# Fitting a nanobody to Selenoprotein F

The site on Selenoprotein F, from Neoptera, poses a problem of mixed chemistry. Cysteines, valines and aromatic rings lie beside lysines and an arginine, spread over helices, a strand and loops. A binder has to cover the nonpolar patches while leaving the charged groups access to water or a partner.

Target sequence, possibly one domain of the protein: MVKRYAQARLEVCTCKFGVYPQIQAFVKSDRPSKFPNLQIKYVRGLDPIIKLMDKDGNIQDVLAIEKWDTDTVEEFLKTHLISPDEEKEDYLRTNEI

Starting nanobody (VHH): QVQLQESGGGLVQAGGSLRLSCTASGRTSSILEMGWFRQAPGKEREFVATVILFDDYTDYADSVKGRFTISRDNAKNTVYLQMNSLKPEDTAVYYCAAIADGEGDPDDYYQYWGQGTQVTVSS

Predicted complex (target, then binder):
């Protein structure tokens, strides 16, 4: 069973884009917009990571992603983030008459 | 090569406002990020604010959040720092800095720096 998370934050330094071109490609593309519950944070001096959080923003895991390619970042997020549409569907079922 | 020029510093009473400007020239299309740092006498240079030029992302030091706003005009290659509710503790030389694509050095973060502009906040 694959654990899923309510939110994620990708943290990266623009200063490191030259050494992590696959992460740069992900961040500067339209791919992040596919994930409304993904935040990009630009952190000085930091190698690229993903922080995985619950719905209250509590950090549950931190992954080093500097060796990941662009497609791997996207596929990981597709697999491990709970989409807002899934949460909206659950909410509507709970409140139906 | 990128050159940065600050302007807008000066003397202001506590509670007042100033707007700093930083204009970039040279190979400006390569700039990824521009920001502001400050250094008070006898203290280390500290981060104030930054803006990512390819994204709608800004960040601030905790000490200035809610009081300072960074903004940009990409057509003029200029970033601004609007400083409101100024305190004597904000007194420092303010430096503009930039990160350019393909020129990053993890040890030096920002490759390009202005000469600085003095901000003095009297009580």
């Amino acid at each position: 069973m694959v654990k899923r998370y309510a939110q994620a934050r990708l943290e990266v330094c623009t200063c490191k884009f030259g050494v992590y071109p696959q992460i740069q490609a992900f961040v500067k593309s339209d791919r992040p917009s596919k994930f409304p519950n993904l935040q990009i944070k630009y952190v000085r001096g930091l190698d690229p990571i993903i922080k995985l959080m619950d719905k209250d923003g509590n950090i549950q895991d931190v992954l080093a992603i500097e060796k990941w390619d662009t497609d791997t970042v996207e596929e990981f997020l597709k697999t491990h983030l709970i989409s807002p549409d899934e949460e909206k569907e659950d909410y509507l079922r709970t409140n139906e008459i | 090569q990128v050159q940065l020029q600050e302007s807008g510093g000066g003397l202001v009473q506590a509670g007042g406002s100033l707007r700093l400007s930083c204009t970039a020239s040279g190979r400006t299309s390569s700039i990824l990020e521009m920001g502001w740092f400050r250094q008070a006498p006898g203290k280390e240079r500290e981060f104030v604010a930054t803006v990512i030029l390819f994204d709608d992302y800004t960040d601030y030091a905790d000490s200035v959040k809610g009081r300072f706003t960074i903004s940009r005009d990409n057509a003029k290659n200029t970033v601004y720092l609007q400083m409101n509710s100024l305190k004597p503790e904000d007194t420092a030389v303010y430096y503009c800095a930039a990160i350019a694509d393909g020129e990053g050095d993890p040890d030096d973060y920002y490759q390009y720096w202005g000469q600085g502009t003095q901000v003095t906040v009297s009580s």

Every structure and binding outcome here is a computational prediction, not an assay result. Numbering runs sequentially along each chain rather than by an antibody scheme. Mutations are always in the nanobody, and each mutant is compared with the working design, the best so far.

## CDR2 and the middle of CDR3

The first mutant changes aspartate 55 to glycine and glycine 104 to threonine. Asp55 hydrogen-bonds to and rests against target Tyr42, while Gly104 grazes target Cys15. Predicted affinity is essentially unaltered, and the starting design stays. Gly55 loses the contact, and Thr104 settles against target Gly18 and Val19, so a loss and a gain may cancel.

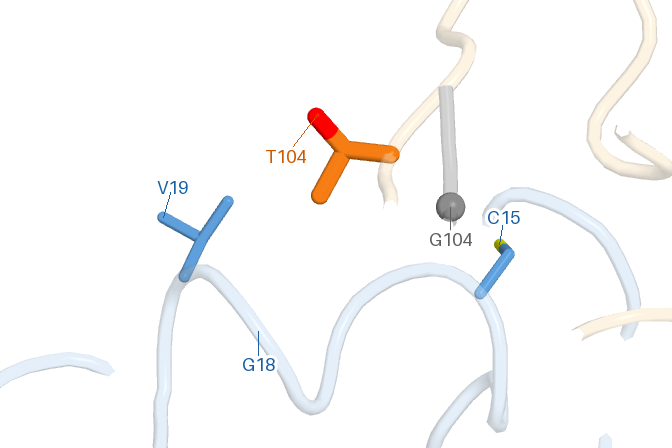
Glycine 104 to threonine near target Cys15, Gly18 and Val19, with the old side chain gray, the new one orange and target residues blue. These views use one predicted model apiece and draw its polar contacts as dashes; the discussion ignores those that don't recur across predictions.

Next come phenylalanine 54 to arginine and proline 106 to tryptophan. Phe54 lies against target Thr14, Phe17, Lys28 and Tyr42, and Pro106 against Lys16. The outcome is a large loss of predicted binding. No reliable pose emerges. Arginine plausibly suits this largely nonpolar, lysine-edged patch poorly, but replacing a rigid proline with a bulky ring could also disturb CDR3.

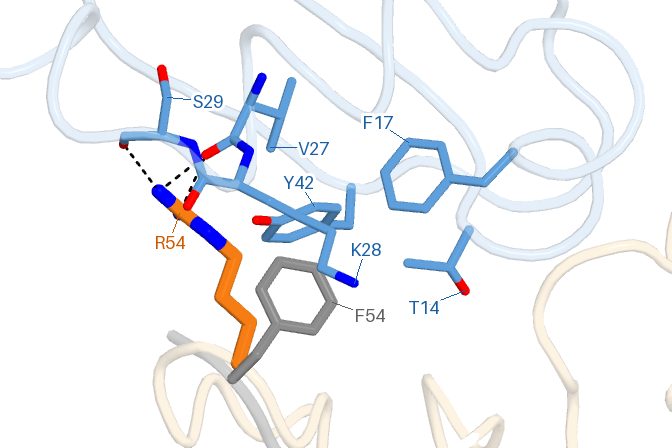
Phenylalanine 54 to arginine, with target Thr14, Phe17, Val27, Lys28, Ser29 and Tyr42.

Glycine 104 to methionine is tried alone, at the position that grazes target Cys15. It seems favorable to modelled binding, and this mutant becomes the working design. Met104 only brushes target Val19, and nanobody Tyr109 loses its contact with target Arg44. A flexible nonpolar chain suits a valine neighbor, but so light a touch does not explain the gain.

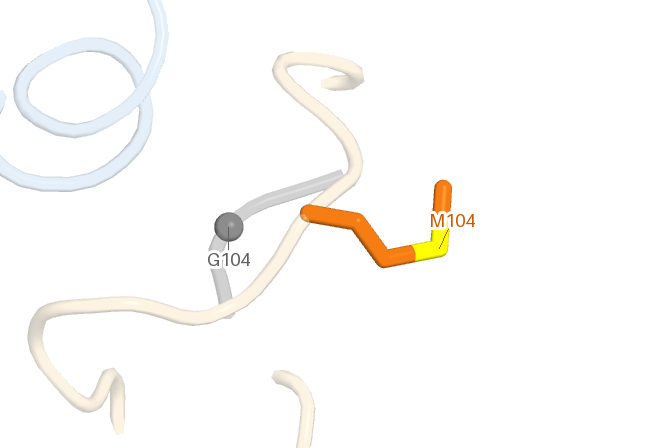
Glycine 104 to methionine, with the old binder laid onto the new pose and no target residue close enough to draw.

## CDR3 near target Lys28 and Cys15

Aspartate 101 to glutamate lengthens a side chain that hydrogen-bonds to target Gln24. Computed affinity is about unchanged, so the mutation is set aside. Glu101 keeps that bond and reaches target Lys28 for a salt bridge, while nanobody Phe54 and Tyr109 pick up target Val27 and Arg44, respectively. An exposed ion pair may barely repay the cost of shedding water.

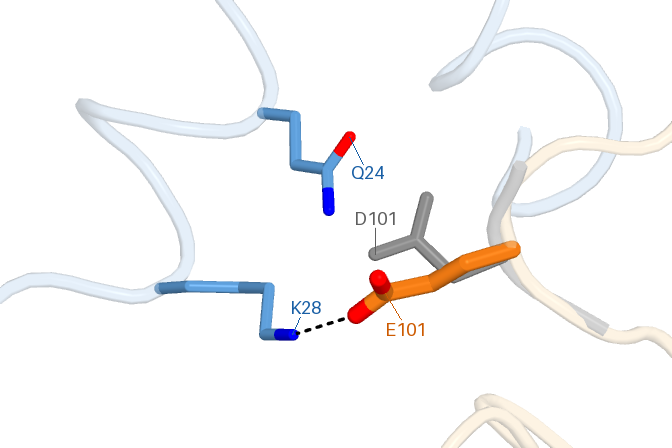
Aspartate 101 to glutamate, with target Gln24 and Lys28.

Aspartate 101 to glutamate is then paired with tyrosine 109 to valine. In the working design, Asp101 bonds to target Gln24 and Tyr109 has no stable contact. The outcome is a gain in predicted binding, and both mutations are carried forward. Glu101 pairs with target Lys28, and Val109 fits against Cys15 and Arg44. Since Glu101 alone changes little, the compact valine probably makes the difference, by itself or together with the glutamate.

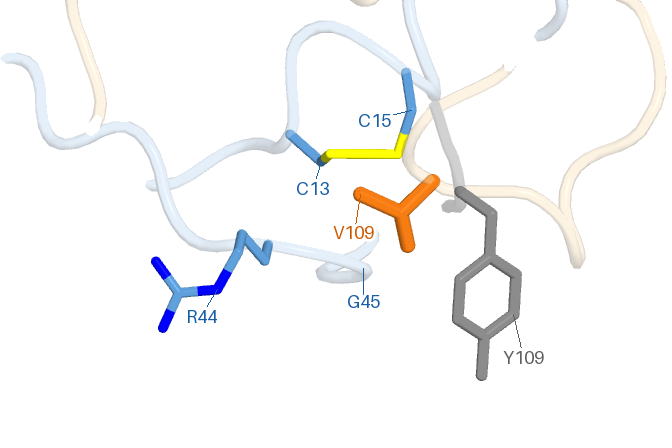
Tyrosine 109 to valine, with target Cys13, Cys15, Arg44 and Gly45.

Aspartate 108 to glutamate alters a residue with no lasting hold on the target. It seems inconsequential for predicted binding and is not adopted. Glu108 just reaches target Cys15, and nanobody Asp55 stops packing against target Tyr42. The longer acid apparently finds no useful partner.

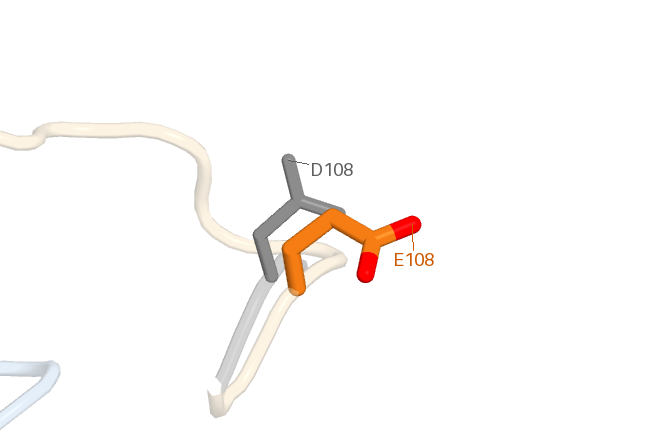
Aspartate 108 to glutamate, with no target residue close enough to draw.

## Around target Thr14, Cys15 and Tyr42

The next mutant combines tyrosine 57 to leucine with isoleucine 99 to leucine. Tyr57 lies along target Lys41 and Tyr42, and Ile99 covers target Thr14 and Cys15. Predicted affinity is severely compromised. Without a dependable pose, contacts cannot be read. Both leucines are nonpolar, so shape may matter: one replaces a flat ring and the other moves a branch point.

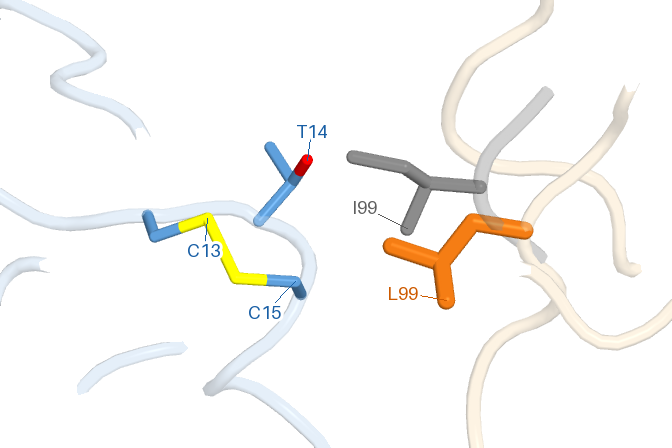
Isoleucine 99 to leucine, with target Cys13, Thr14 and Cys15.

Isoleucine 99 to serine comes with glutamate 103 to tyrosine. Ile99 sits on target Thr14 and Cys15, whereas Glu103 skims Gly18. The outcome is a loss of modelled binding. Ser99 hydrogen-bonds to Thr14 but gives up the packing, and Tyr103 makes no stable contact. A hydrogen bond may be a poor trade for nonpolar cover, though position 103 could contribute too.

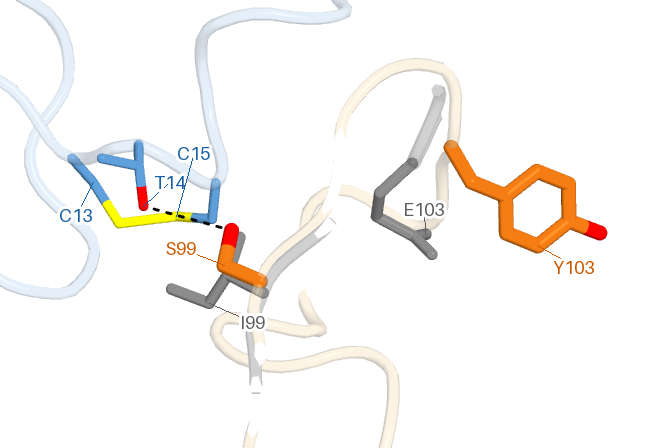
Isoleucine 99 to serine and glutamate 103 to tyrosine, with target Cys13, Thr14 and Cys15.

Methionine 104 to tyrosine and valine 109 to tyrosine replace a light touch on target Val19 and packing on Cys15 and Arg44. The pair seems unfavorable to predicted binding. Yet Tyr104 spreads over target Cys15, Lys16 and Val19, and Tyr109 over Cys15, Arg44 and Gly45. Broader contact need not mean a better fit, and the rings may crowd each other around Cys15.

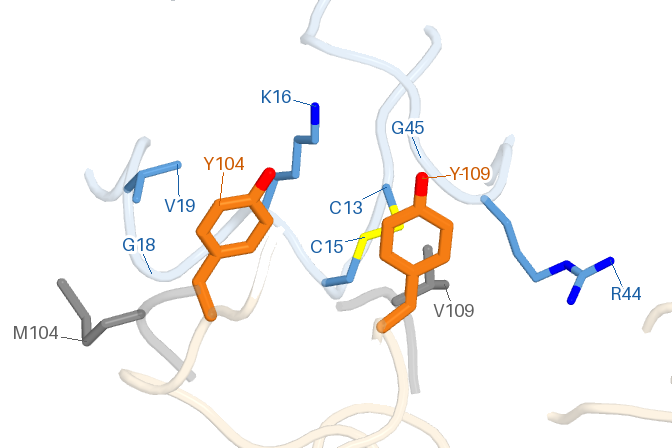
Valine 109 to tyrosine and methionine 104 to tyrosine, with target Cys13, Cys15, Lys16, Gly18, Val19, Arg44 and Gly45.

Tyrosine 57 to histidine is tested with aspartate 59 to glutamate. Tyr57 rests on target Lys41 and Tyr42, and Asp59 forms a salt bridge with target Arg44. Computed affinity is compromised. His57 retains only Tyr42, and Glu59 loses the bridge. The smaller ring may cover too little, or the longer acid may misplace its charge.

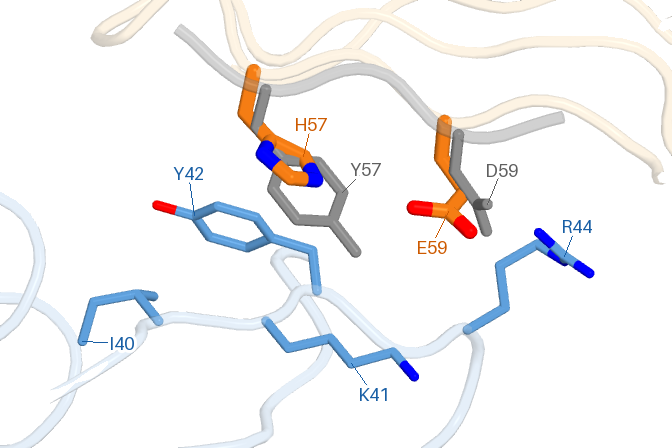
Tyrosine 57 to histidine and aspartate 59 to glutamate, with target Ile40, Lys41, Tyr42 and Arg44.

## The rim and center of the interface

Aspartate 56 to glycine and aspartate 108 to glutamate change residues that make no consistent target contact. The outcome is a gain in predicted binding, and both enter the working design. Neither new residue engages the target, and nanobody Phe54 loses target Thr14, so contacts do not explain the result. Glu108 alone makes little difference, which points to Gly56, perhaps acting with it. Glycine may ease the turn in CDR2.

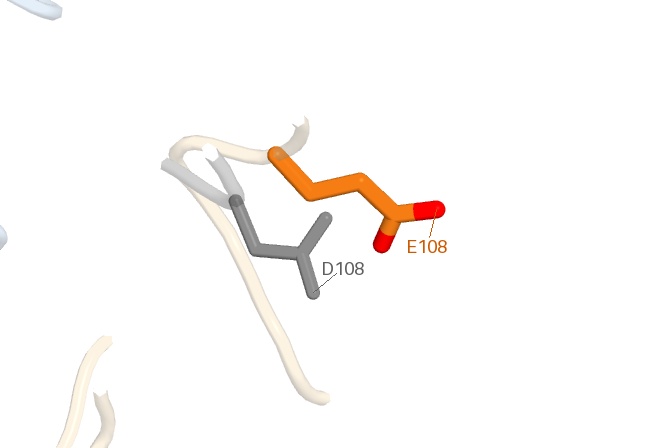
Aspartate 108 to glutamate, with no target residue near enough to show.

Isoleucine 52 to alanine and isoleucine 99 to threonine alter the residues lying on target Tyr42 and on Thr14 and Cys15, respectively. Together they seem strongly unfavorable to modelled binding. The complex has no trustworthy pose. Both remove nonpolar bulk, probably loosening the center of the interface, though their shares cannot be separated.

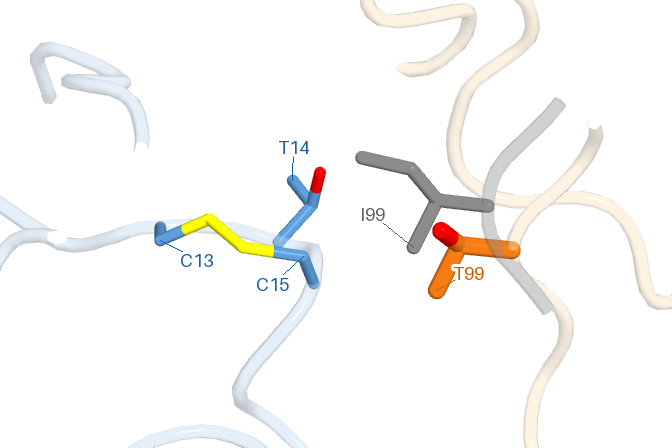
Isoleucine 99 to threonine, with target Cys13, Thr14 and Cys15.

## Beside target Arg44

Tyrosine 110 to glycine removes a ring that leans on target Arg44. Predicted affinity is severely compromised. Gly110 holds no contact and the pose shifts: nanobody Leu32 leaves target Thr14 and Phe17, and Val109 leaves target Cys15. Aromatic rings are good partners for arginine, and this one probably also braces CDR3.

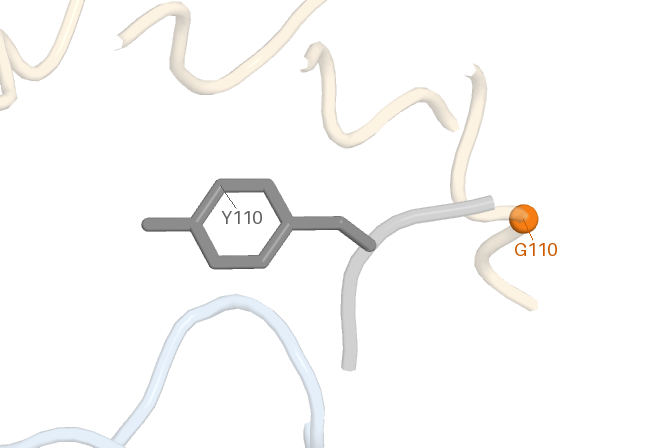
Tyrosine 110 to glycine, with the old binder laid onto the new pose and no target residue close enough to draw.

Valine 109 to alanine accompanies tyrosine 110 to phenylalanine. Both original residues touch target Arg44, and Val109 also meets Cys15. The outcome is a loss of computed binding. Phe110 keeps its contact, but Ala109 makes none. Target Arg44 trades nanobody Phe47 and Asp59 for a salt bridge with Glu33. Alanine may be too small to hold this arrangement, although the missing hydroxyl at 110 could also matter.

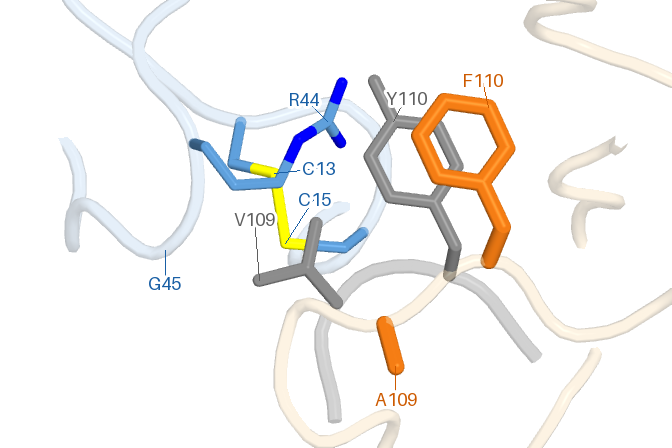
Valine 109 to alanine and tyrosine 110 to phenylalanine, with target Cys13, Cys15, Arg44 and Gly45.

## Target Tyr42 and the neighboring helices

Aspartate 55 to glycine is now combined with methionine 104 to phenylalanine. Asp55 bonds to and packs against target Tyr42, and Met104 now rests on target Val19. The pair seems strongly unfavorable to predicted binding. Gly55 loses Tyr42, while Phe104 stays on Val19. Nanobody Phe54 exchanges target Val27 for Thr14, and Val109 loses target Arg44. Gly55 is tolerated in the first mutant, so the cause may be the rigid ring at 104, or a CDR2 made too flexible now that position 56 is also glycine.

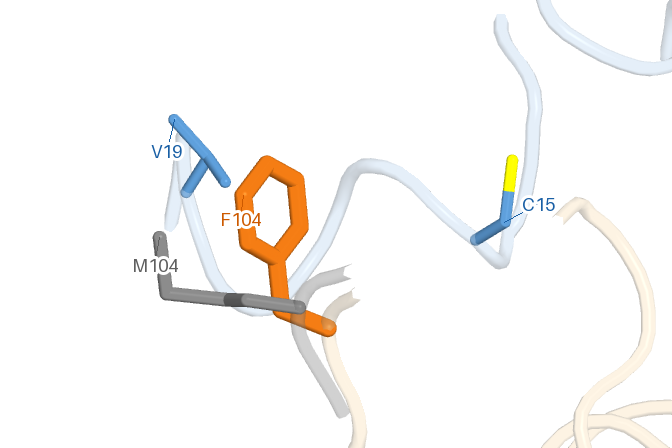
Methionine 104 to phenylalanine, with target Cys15 and Val19.

Glutamate 33 to aspartate joins phenylalanine 54 to tryptophan. Glu33 hydrogen-bonds to target Thr14, and Phe54 nestles among target Phe17, Val27, Lys28 and Tyr42. Modelled affinity is compromised. Asp33 only grazes Thr14, and Trp54 loses Phe17 while keeping the rest. The acid may be too short, the ring too large, or both.

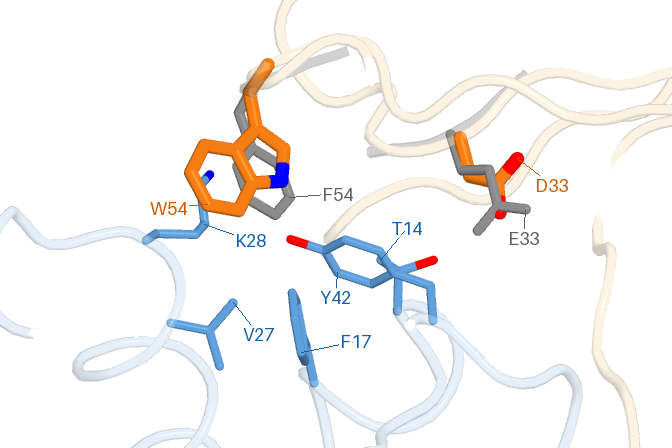
Phenylalanine 54 to tryptophan and glutamate 33 to aspartate, with target Thr14, Phe17, Val27, Lys28 and Tyr42.

Tyrosine 57 to tryptophan enlarges the ring lying on target Lys41 and Tyr42. The outcome is no real change in predicted binding, and Tyr57 stays. Trp57 makes the same contacts, suggesting that either large aromatic can cover this stretch of strand.

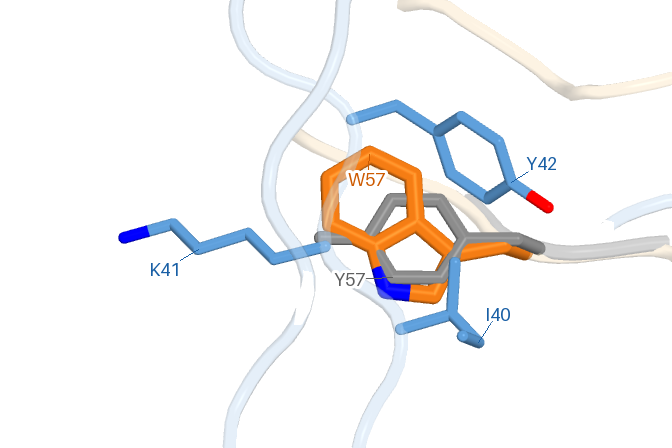
Tyrosine 57 to tryptophan, with target Ile40, Lys41 and Tyr42.

## What the target asks of a binder

The best design carries aspartate 56 to glycine, aspartate 101 to glutamate, glycine 104 to methionine, aspartate 108 to glutamate and tyrosine 109 to valine. It is predicted to bind far better than the start, with a confidently modelled interface.

Final sequence: QVQLQESGGGLVQAGGSLRLSCTASGRTSSILEMGWFRQAPGKEREFVATVILFDGYTDYADSVKGRFTISRDNAKNTVYLQMNSLKPEDTAVYYCAAIAEGEMDPDEVYQYWGQGTQVTVSS

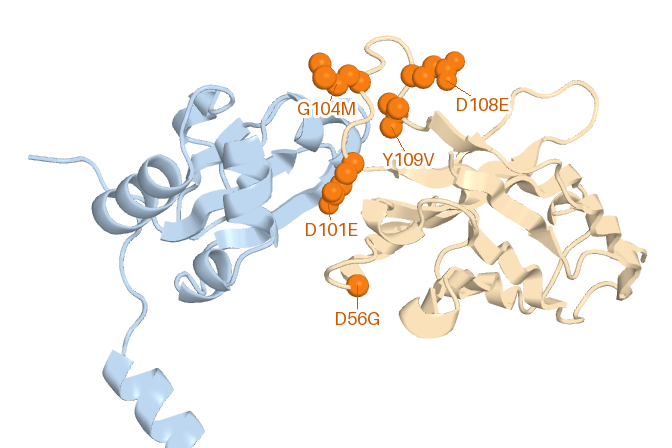
The whole final complex, with the target pale blue, the binder pale orange and side chains that differ from the start as orange spheres.

The predictions favor closely fitted nonpolar cover. Nanobody Leu32, Ile99 and Val109 cover the target stretch around Thr14, Cys15 and Phe17, while Ile52 and Phe54 meet target Tyr42, with Phe54 also reaching the helices. A large aromatic at 57 suits target Lys41 and Tyr42. The clearest evidence from single mutations supports keeping the ring of Tyr110 against target Arg44 and placing methionine at 104, near target Val19. Glycine is favored at 56, despite making no contact.

The polar links in the favored design are nanobody Glu33 to target Thr14, Asp55 to Tyr42, Asp59 to Arg44, and Glu101 to Gln24 and Lys28, though that last salt bridge brings no predicted gain alone.

The predictions argue against stripping the side chain from 110. More tentatively, since these mutations come in pairs, they discourage smaller or reshaped residues at 52, 57 and 99, arginine or tryptophan at 54, aromatic rings at 104, tyrosine or alanine at 109, and changes of acid length at 33 and 59.